# Tuning an antibody Fv against a DUF433 protein

The target was a DUF433 domain-containing protein from Nostocales, possibly just one domain of it. Its site combined loops of mixed polar and hydrophobic character with acidic helical surfaces.

Target sequence: MDIQSCLRDRRIIHSDPEIMSGTPVFVGTRVPLQTFFDYLEGEAGLAEFLEDFPHLQAQVLLVLEVIAKAMLDQERTARAHST

Starting Fv: VH: EVQLVESGGGLVQPGGSLRLSCAASGFKRRLPFMNWVRQAPGKGLEWVGEIDSFPKKITTHYAESVKGRFTISRDDSKNSLYLQMNSLKTEDTAVYYCARIVDDLEAALGDDDSKGPWGQGTTVTVSS VL: DIVMTQTPLSLSVTPGQPASISCKSSQSVTTYDGYYWFNWVLQKPGQSPQRLIYEASNRDSGVPDRFSGSGSGTDFTLKISRVEAEDVGVYYCMQNGSHPTFGQGTKLEIK

Co-folded model of the target and the binder:
Amino acid sequence: MDIQSCLRDRRIIHSDPEIMSGTPVFVGTRVPLQTFFDYLEGEAGLAEFLEDFPHLQAQVLLVLEVIAKAMLDQERTARAHST
Amino acid sequence: EVQLVESGGGLVQPGGSLRLSCAASGFKRRLPFMNWVRQAPGKGLEWVGEIDSFPKKITTHYAESVKGRFTISRDDSKNSLYLQMNSLKTEDTAVYYCARIVDDLEAALGDDDSKGPWGQGTTVTVSS
Amino acid sequence: DIVMTQTPLSLSVTPGQPASISCKSSQSVTTYDGYYWFNWVLQKPGQSPQRLIYEASNRDSGVPDRFSGSGSGTDFTLKISRVEAEDVGVYYCMQNGSHPTFGQGTKLEIK
């Protein structure tokens, strides 16, 4: 299951053609998931995101958890195939 | 306290241009969703357009009635929002409001930034 | 675009009496679906609009408890249990999915 499907199943993000033209947004908002990653690429990072979107703190921590677990699972799978 | 103040309204002939300003003050957070809404004399509220200001992506959206004629911009150094109106028509006659229209999750925060204020409006009259 | 239809468009009420305003959307705008957000907005005479109710039923800070919102899907209602002179103005329903759309407004007057 890809990362976005997992986030949708956990009701963290949502896609609707009538909301930001179908861009994945955090449930209960019009804030795109991509906006979170755009902040992380900036120098202020997570701290600036949480200052601007304090209502999304729990959700973005869950996003990071899902991504981190997916990366660890991919690393295990890659090692198993290279043996 | 959070406040929005519009300016720049006036009398202009059809085909003319006008630039409205909206000064924001008292906000602690970035204002990613800023709107222009207008109200023709004796009529209801009509959305004009929105600017979505995210760090690496600034996107504007417009009502079909103004698309191609109106442009929304912002200047973060002045904490200001602008509406450039070109090729004005008599049907553009209205009071123009800038407004922070927030989503429900942000509204639930209950702080000053989440109040979703409207400015007091500025009047545009397009008349021969 | 989602069309918001208000009834009545004008309402004249004796002070202390209840008032009820209905709004019907052309398609579902419930917050539980995560698609559209339903609000009530009041424009008092000579003033700019201000939000009264968010997420269909939650009163904004400073809004008296005589105001209540209800509804889901396509049918929403704003009730004022005891109308006061300060309640005069035009009430709009609004949804804010892709962009805001407003009902025609309901003018509330005191008899």

HC and LC mark the binder's heavy and light chains, each numbered sequentially. All structures, and every gain, loss or tie in binding, were computed rather than measured.

## 1. LC tryptophan 37 to phenylalanine

The predicted effect on binding, judged against the starting Fv, was neutral. LC Trp37 had covered target Ile19, Gly28, Thr29 and Arg30, while phenylalanine reached only Ile19. The smaller ring apparently sufficed here, but the start remained the current lead.

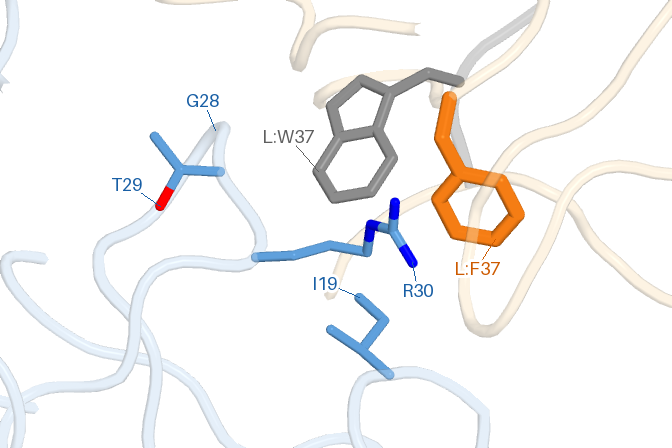
LC tryptophan 37 (old, gray) to phenylalanine (new, orange), with target Ile19, Gly28, Thr29 and Arg30 in blue. Dashes in these pictures mark polar contacts in a single prediction; the description keeps to bonds found in a majority of the models.

## 2. HC lysine 56 to glycine, HC leucine 109 to tyrosine

This candidate's computed affinity was maintained. Glycine gave up contact with target Asp38 and a salt bridge to target Glu41, while HC 109 shifted from target His55 to Pro54. HC Arg30 also lost its polar bonds to target Asp52. The contacts don't explain why these losses were tolerated.

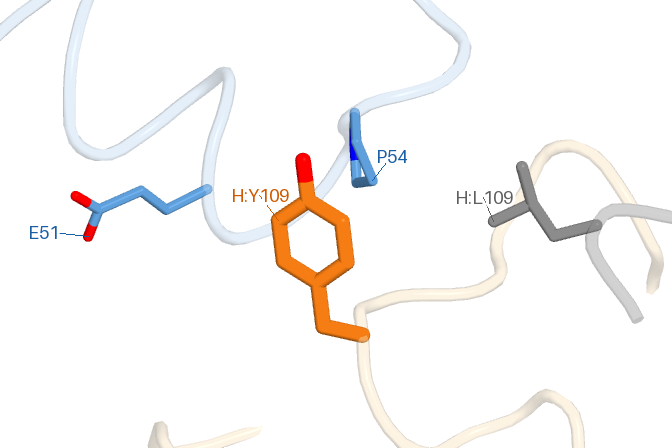
HC leucine 109 to tyrosine, overlaid near target Glu51 and Pro54.

## 3. HC phenylalanine 54 to serine

The modelled interface bound no differently. The ring had rested against target Pro32, Thr35 and Phe53, whereas serine hydrogen-bonded to target Asp38. That bond may have offset the lost packing, although HC Arg30 also lost its salt bridge.

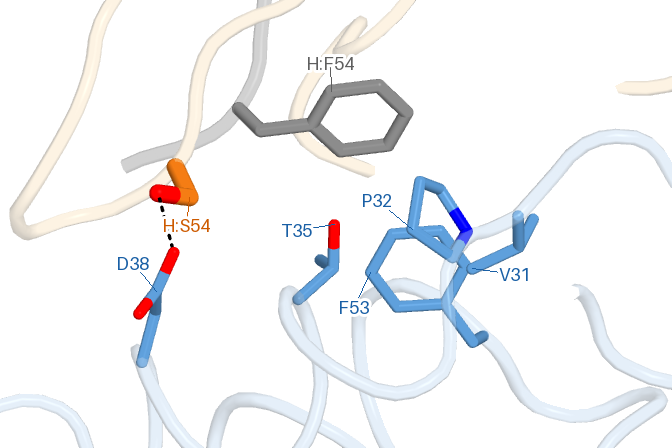
HC phenylalanine 54 to serine, beside target Pro32, Thr35, Asp38 and Phe53.

## 4. LC glycine 34 to glutamine, LC tyrosine 35 to leucine

This candidate was predicted to bind as well as the current lead. Neither position engaged the target consistently, before or after. HC Arg30 again lost its polar bonds to target Asp52, suggesting that they contributed little.

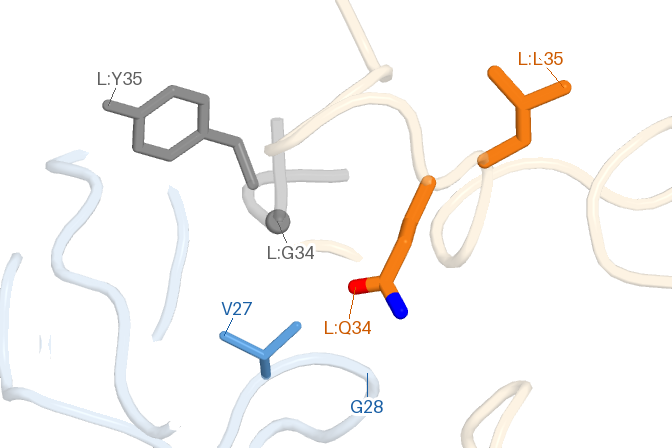
LC glycine 34 to glutamine and tyrosine 35 to leucine, overlaid near target Val27 and Gly28.

## 5. LC tyrosine 35 to leucine

The modelled complex was likely no tighter or looser than the current lead's. Neither side chain had a lasting target partner, and LC Trp37 slipped off target Thr29 without evident cost.

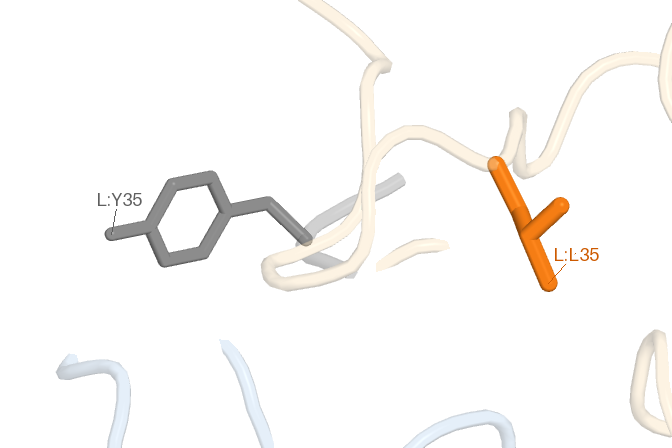
LC tyrosine 35 to leucine, overlaid, with no target residue close enough to draw.

## 6. HC aspartate 103 to serine, LC tyrosine 36 to phenylalanine

The computed effect was a reduction in binding, and the pair was dropped. HC Asp103 had touched target Thr29 and hydrogen-bonded to the backbone of target Arg30, while LC Tyr36 had no stable contact. Losing the carboxylate was the likelier cause, but the mutant could not be placed reliably and neither mutation was tested alone.

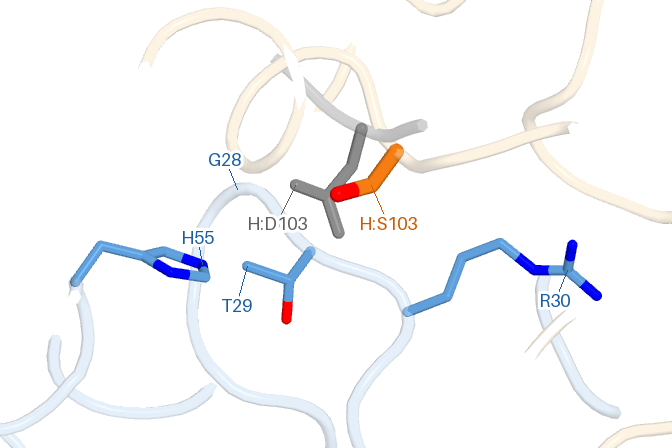
HC aspartate 103 to serine, with target Gly28, Thr29, Arg30 and His55.

## 7. HC aspartate 52 to valine

Predicted affinity increased greatly, making this the current lead. Aspartate had only grazed target Met20, whereas valine settled against it. Replacing a charge that is costly to bury with a hydrophobic group probably suited the methionine. Elsewhere, HC Phe54 gained target Val31, HC Arg29 left target Glu51, and HC Leu105 lost its backbone hydrogen bond to target Gly28.

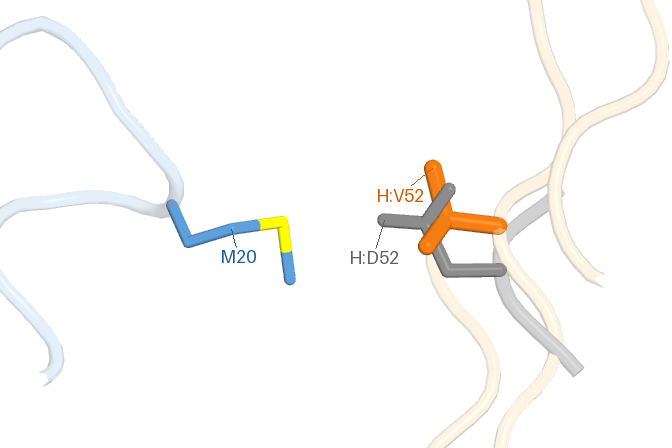
HC aspartate 52 to valine, beside target Met20.

## 8. HC aspartate 104 to proline, LC glycine 97 to leucine

The modelled interface bound better, and both mutations joined HC Val52 in the current lead. LC Gly97 had merely brushed target Arg30, but leucine lay against target Glu18 and Ile19. HC 104 stayed marginal to target Gly28.

Hydrogen bonds were gained from HC Asp103, HC Leu105 and LC Gln27 to target Arg30, Gly28 and Glu18, respectively. Leucine may have filled a gap and proline may have stiffened its loop, but their contributions could not be separated.

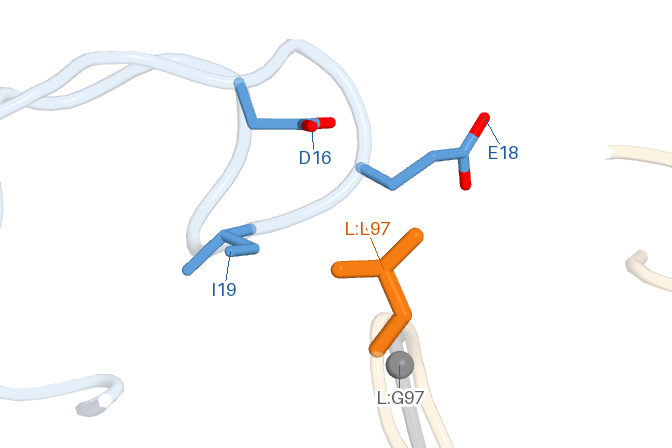
LC glycine 97 to leucine, with target Asp16, Glu18 and Ile19.

## 9. LC tyrosine 32 to arginine

This candidate was an equally effective binder by prediction and was not kept. Tyrosine had skimmed target Arg11, and arginine found no regular partner, consistent with a peripheral position.

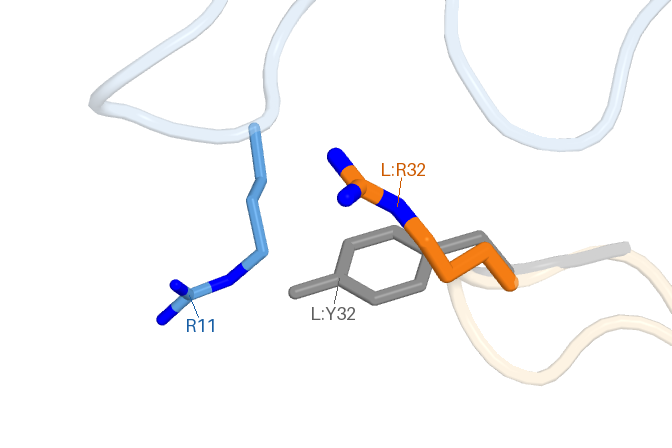
LC tyrosine 32 to arginine, near target Arg11.

## 10. HC leucine 105 to proline, LC leucine 97 to arginine

The complex was expected to be looser than the current lead's. HC Leu105 had contacted target Gly28, Thr29 and His55. Proline kept only Thr29 and lost the backbone hydrogen bond to Gly28, plausibly because its ring restricts the backbone and removes the amide hydrogen.

LC Arg97 traded packing against target Glu18 and Ile19 for a salt bridge to target Asp16, and LC Gln27 lost its hydrogen bond. Either mutation could have been responsible.

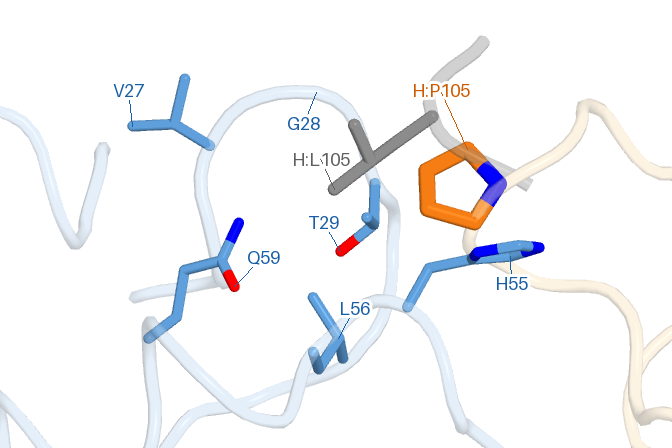
HC leucine 105 to proline, with target Gly28, Thr29 and His55.

## 11. HC leucine 105 to alanine, LC tyrosine 32 to serine

The predicted effect was an improvement, and both mutations entered the current lead. Alanine preserved the backbone bond and contact with target Gly28 while releasing target Thr29 and His55. LC 32 exchanged a glancing approach to target Arg11 for one to target His14, which LC Thr31 stopped touching. These contacts offered no clear reason for the gain.

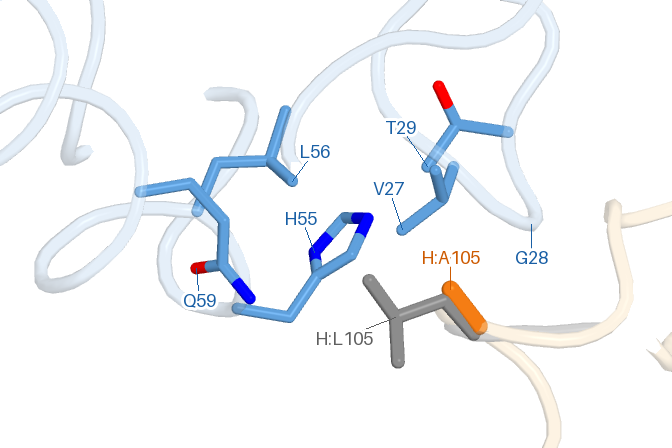
HC leucine 105 to alanine, with target Gly28, Thr29 and His55.

## 12. HC alanine 105 to leucine, LC tyrosine 36 to threonine

Computed affinity was maintained, so the current lead stood. Leucine recovered target Thr29 and His55 and kept the backbone bond. LC 36 remained unengaged, while LC Thr31 picked up target Asp16. Unless the mutations cancelled out, extra bulk at HC 105 mattered little.

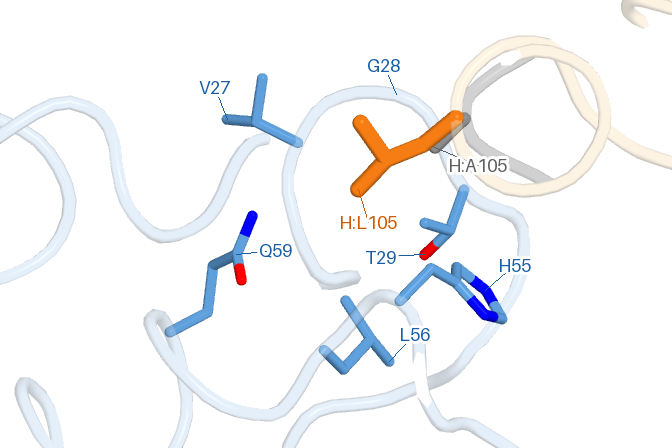
HC alanine 105 to leucine, with target Gly28, Thr29 and His55.

## 13. LC aspartate 33 to tyrosine, LC tyrosine 35 to threonine

The interface was predicted to bind no differently. LC Asp33 had touched target His14 and hydrogen-bonded to the target Gly28 backbone. Tyrosine instead bonded to the target Arg8 backbone and leaned on target Arg11 and Val27. LC Tyr35, by now resting on target Val27 and Gly28, gave way to a threonine that scarcely reached them. Gains and losses may have balanced.

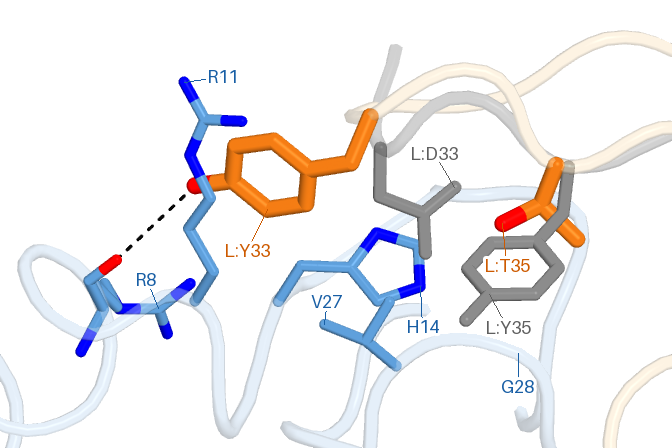
LC aspartate 33 to tyrosine and tyrosine 35 to threonine, with target Arg8, Arg11, His14, Val27 and Gly28.

## 14. HC phenylalanine 54 to arginine, HC aspartate 103 to threonine

This candidate was a far weaker predicted binder. Arginine hydrogen-bonded to target Thr35 but abandoned target Pro32 and Phe53. Threonine touched target Thr29 and Arg30, but bonded to the backbone of target Gly28 instead of Arg30.

Serine had been tolerated at HC 54, and both candidates lacking HC Asp103 suffered, which pointed toward the carboxylate. A bulky charge beside a hydrophobic patch may also have hurt.

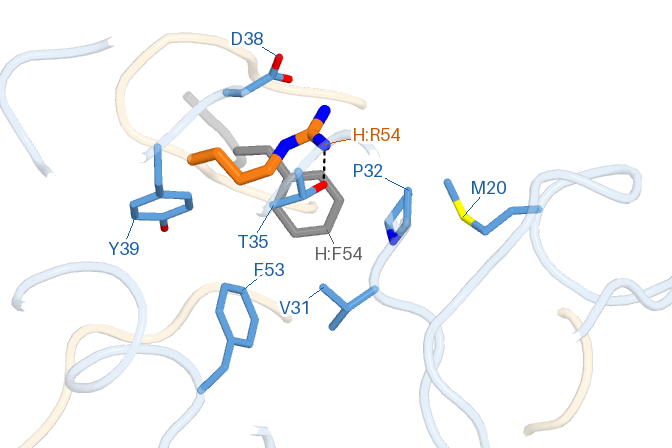
HC phenylalanine 54 to arginine, with target Pro32, Thr35 and Phe53.

## 15. LC tyrosine 36 to serine

The modelled complex was likely as tight as the current lead's. Neither residue held onto the target. LC Thr31 gained target Asp16 and LC Asp33 lost its bond to target Gly28, with no evident net effect.

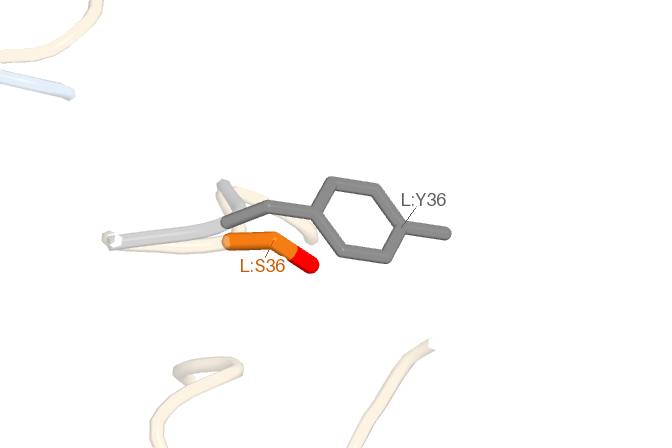
LC tyrosine 36 to serine, with no target residue close enough to draw.

## 16. LC tryptophan 37 to phenylalanine

Against the current lead, the computed effect was a reduction in binding. Phenylalanine retained target Gly28, Thr29 and Arg30 but lost Ile19. HC Ala105 also shifted from target Gly28 to Thr29, losing its backbone bond. This mutation had been neutral in candidate 1, so the larger ring's value apparently depended on its surroundings.

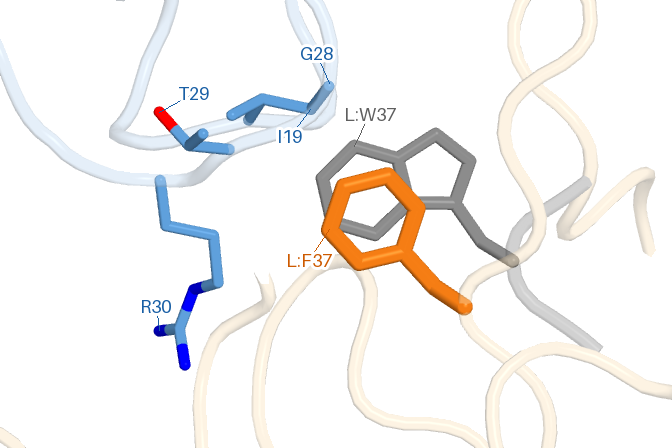
LC tryptophan 37 to phenylalanine, with target Ile19, Gly28, Thr29 and Arg30.

## What the predictions favored

Candidate 11 ranked best, with far better predicted binding than the start. It carried HC Val52, Pro104 and Ala105, plus LC Ser32 and Leu97.

Final Fv: VH: EVQLVESGGGLVQPGGSLRLSCAASGFKRRLPFMNWVRQAPGKGLEWVGEIVSFPKKITTHYAESVKGRFTISRDDSKNSLYLQMNSLKTEDTAVYYCARIVDPAEAALGDDDSKGPWGQGTTVTVSS VL: DIVMTQTPLSLSVTPGQPASISCKSSQSVTTSDGYYWFNWVLQKPGQSPQRLIYEASNRDSGVPDRFSGSGSGTDFTLKISRVEAEDVGVYYCMQNLSHPTFGQGTKLEIK

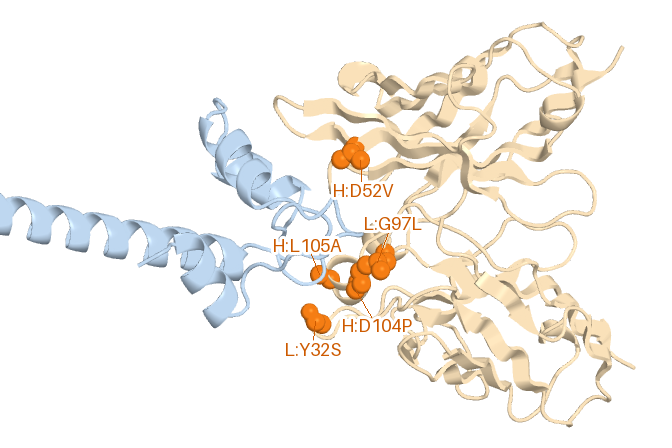
The final complex, with the target pale blue, the binder pale orange and the mutated side chains as orange spheres.

The predictions favored a firm hold on target Gly28 to Arg30: aspartate at HC 103, tryptophan at LC 37, and alanine or leucine at HC 105 with its backbone bond intact. HC Phe33 and Glu50 also met target Arg30 but were never varied.

They also favored hydrophobic partners for target Ile19 and Met20. Valine at HC 52 had the clearest support, while leucine at LC 97 was introduced only alongside HC Pro104. LC 35, LC 36 and the salt bridges to the acidic helical surfaces appeared more forgiving.

The choices to avoid were aspartate at HC 52 and, in the final setting, a smaller ring at LC 37. Paired mutations also argued, less directly, against replacing HC Asp103, proline at HC 105, and arginine at HC 54 or LC 97.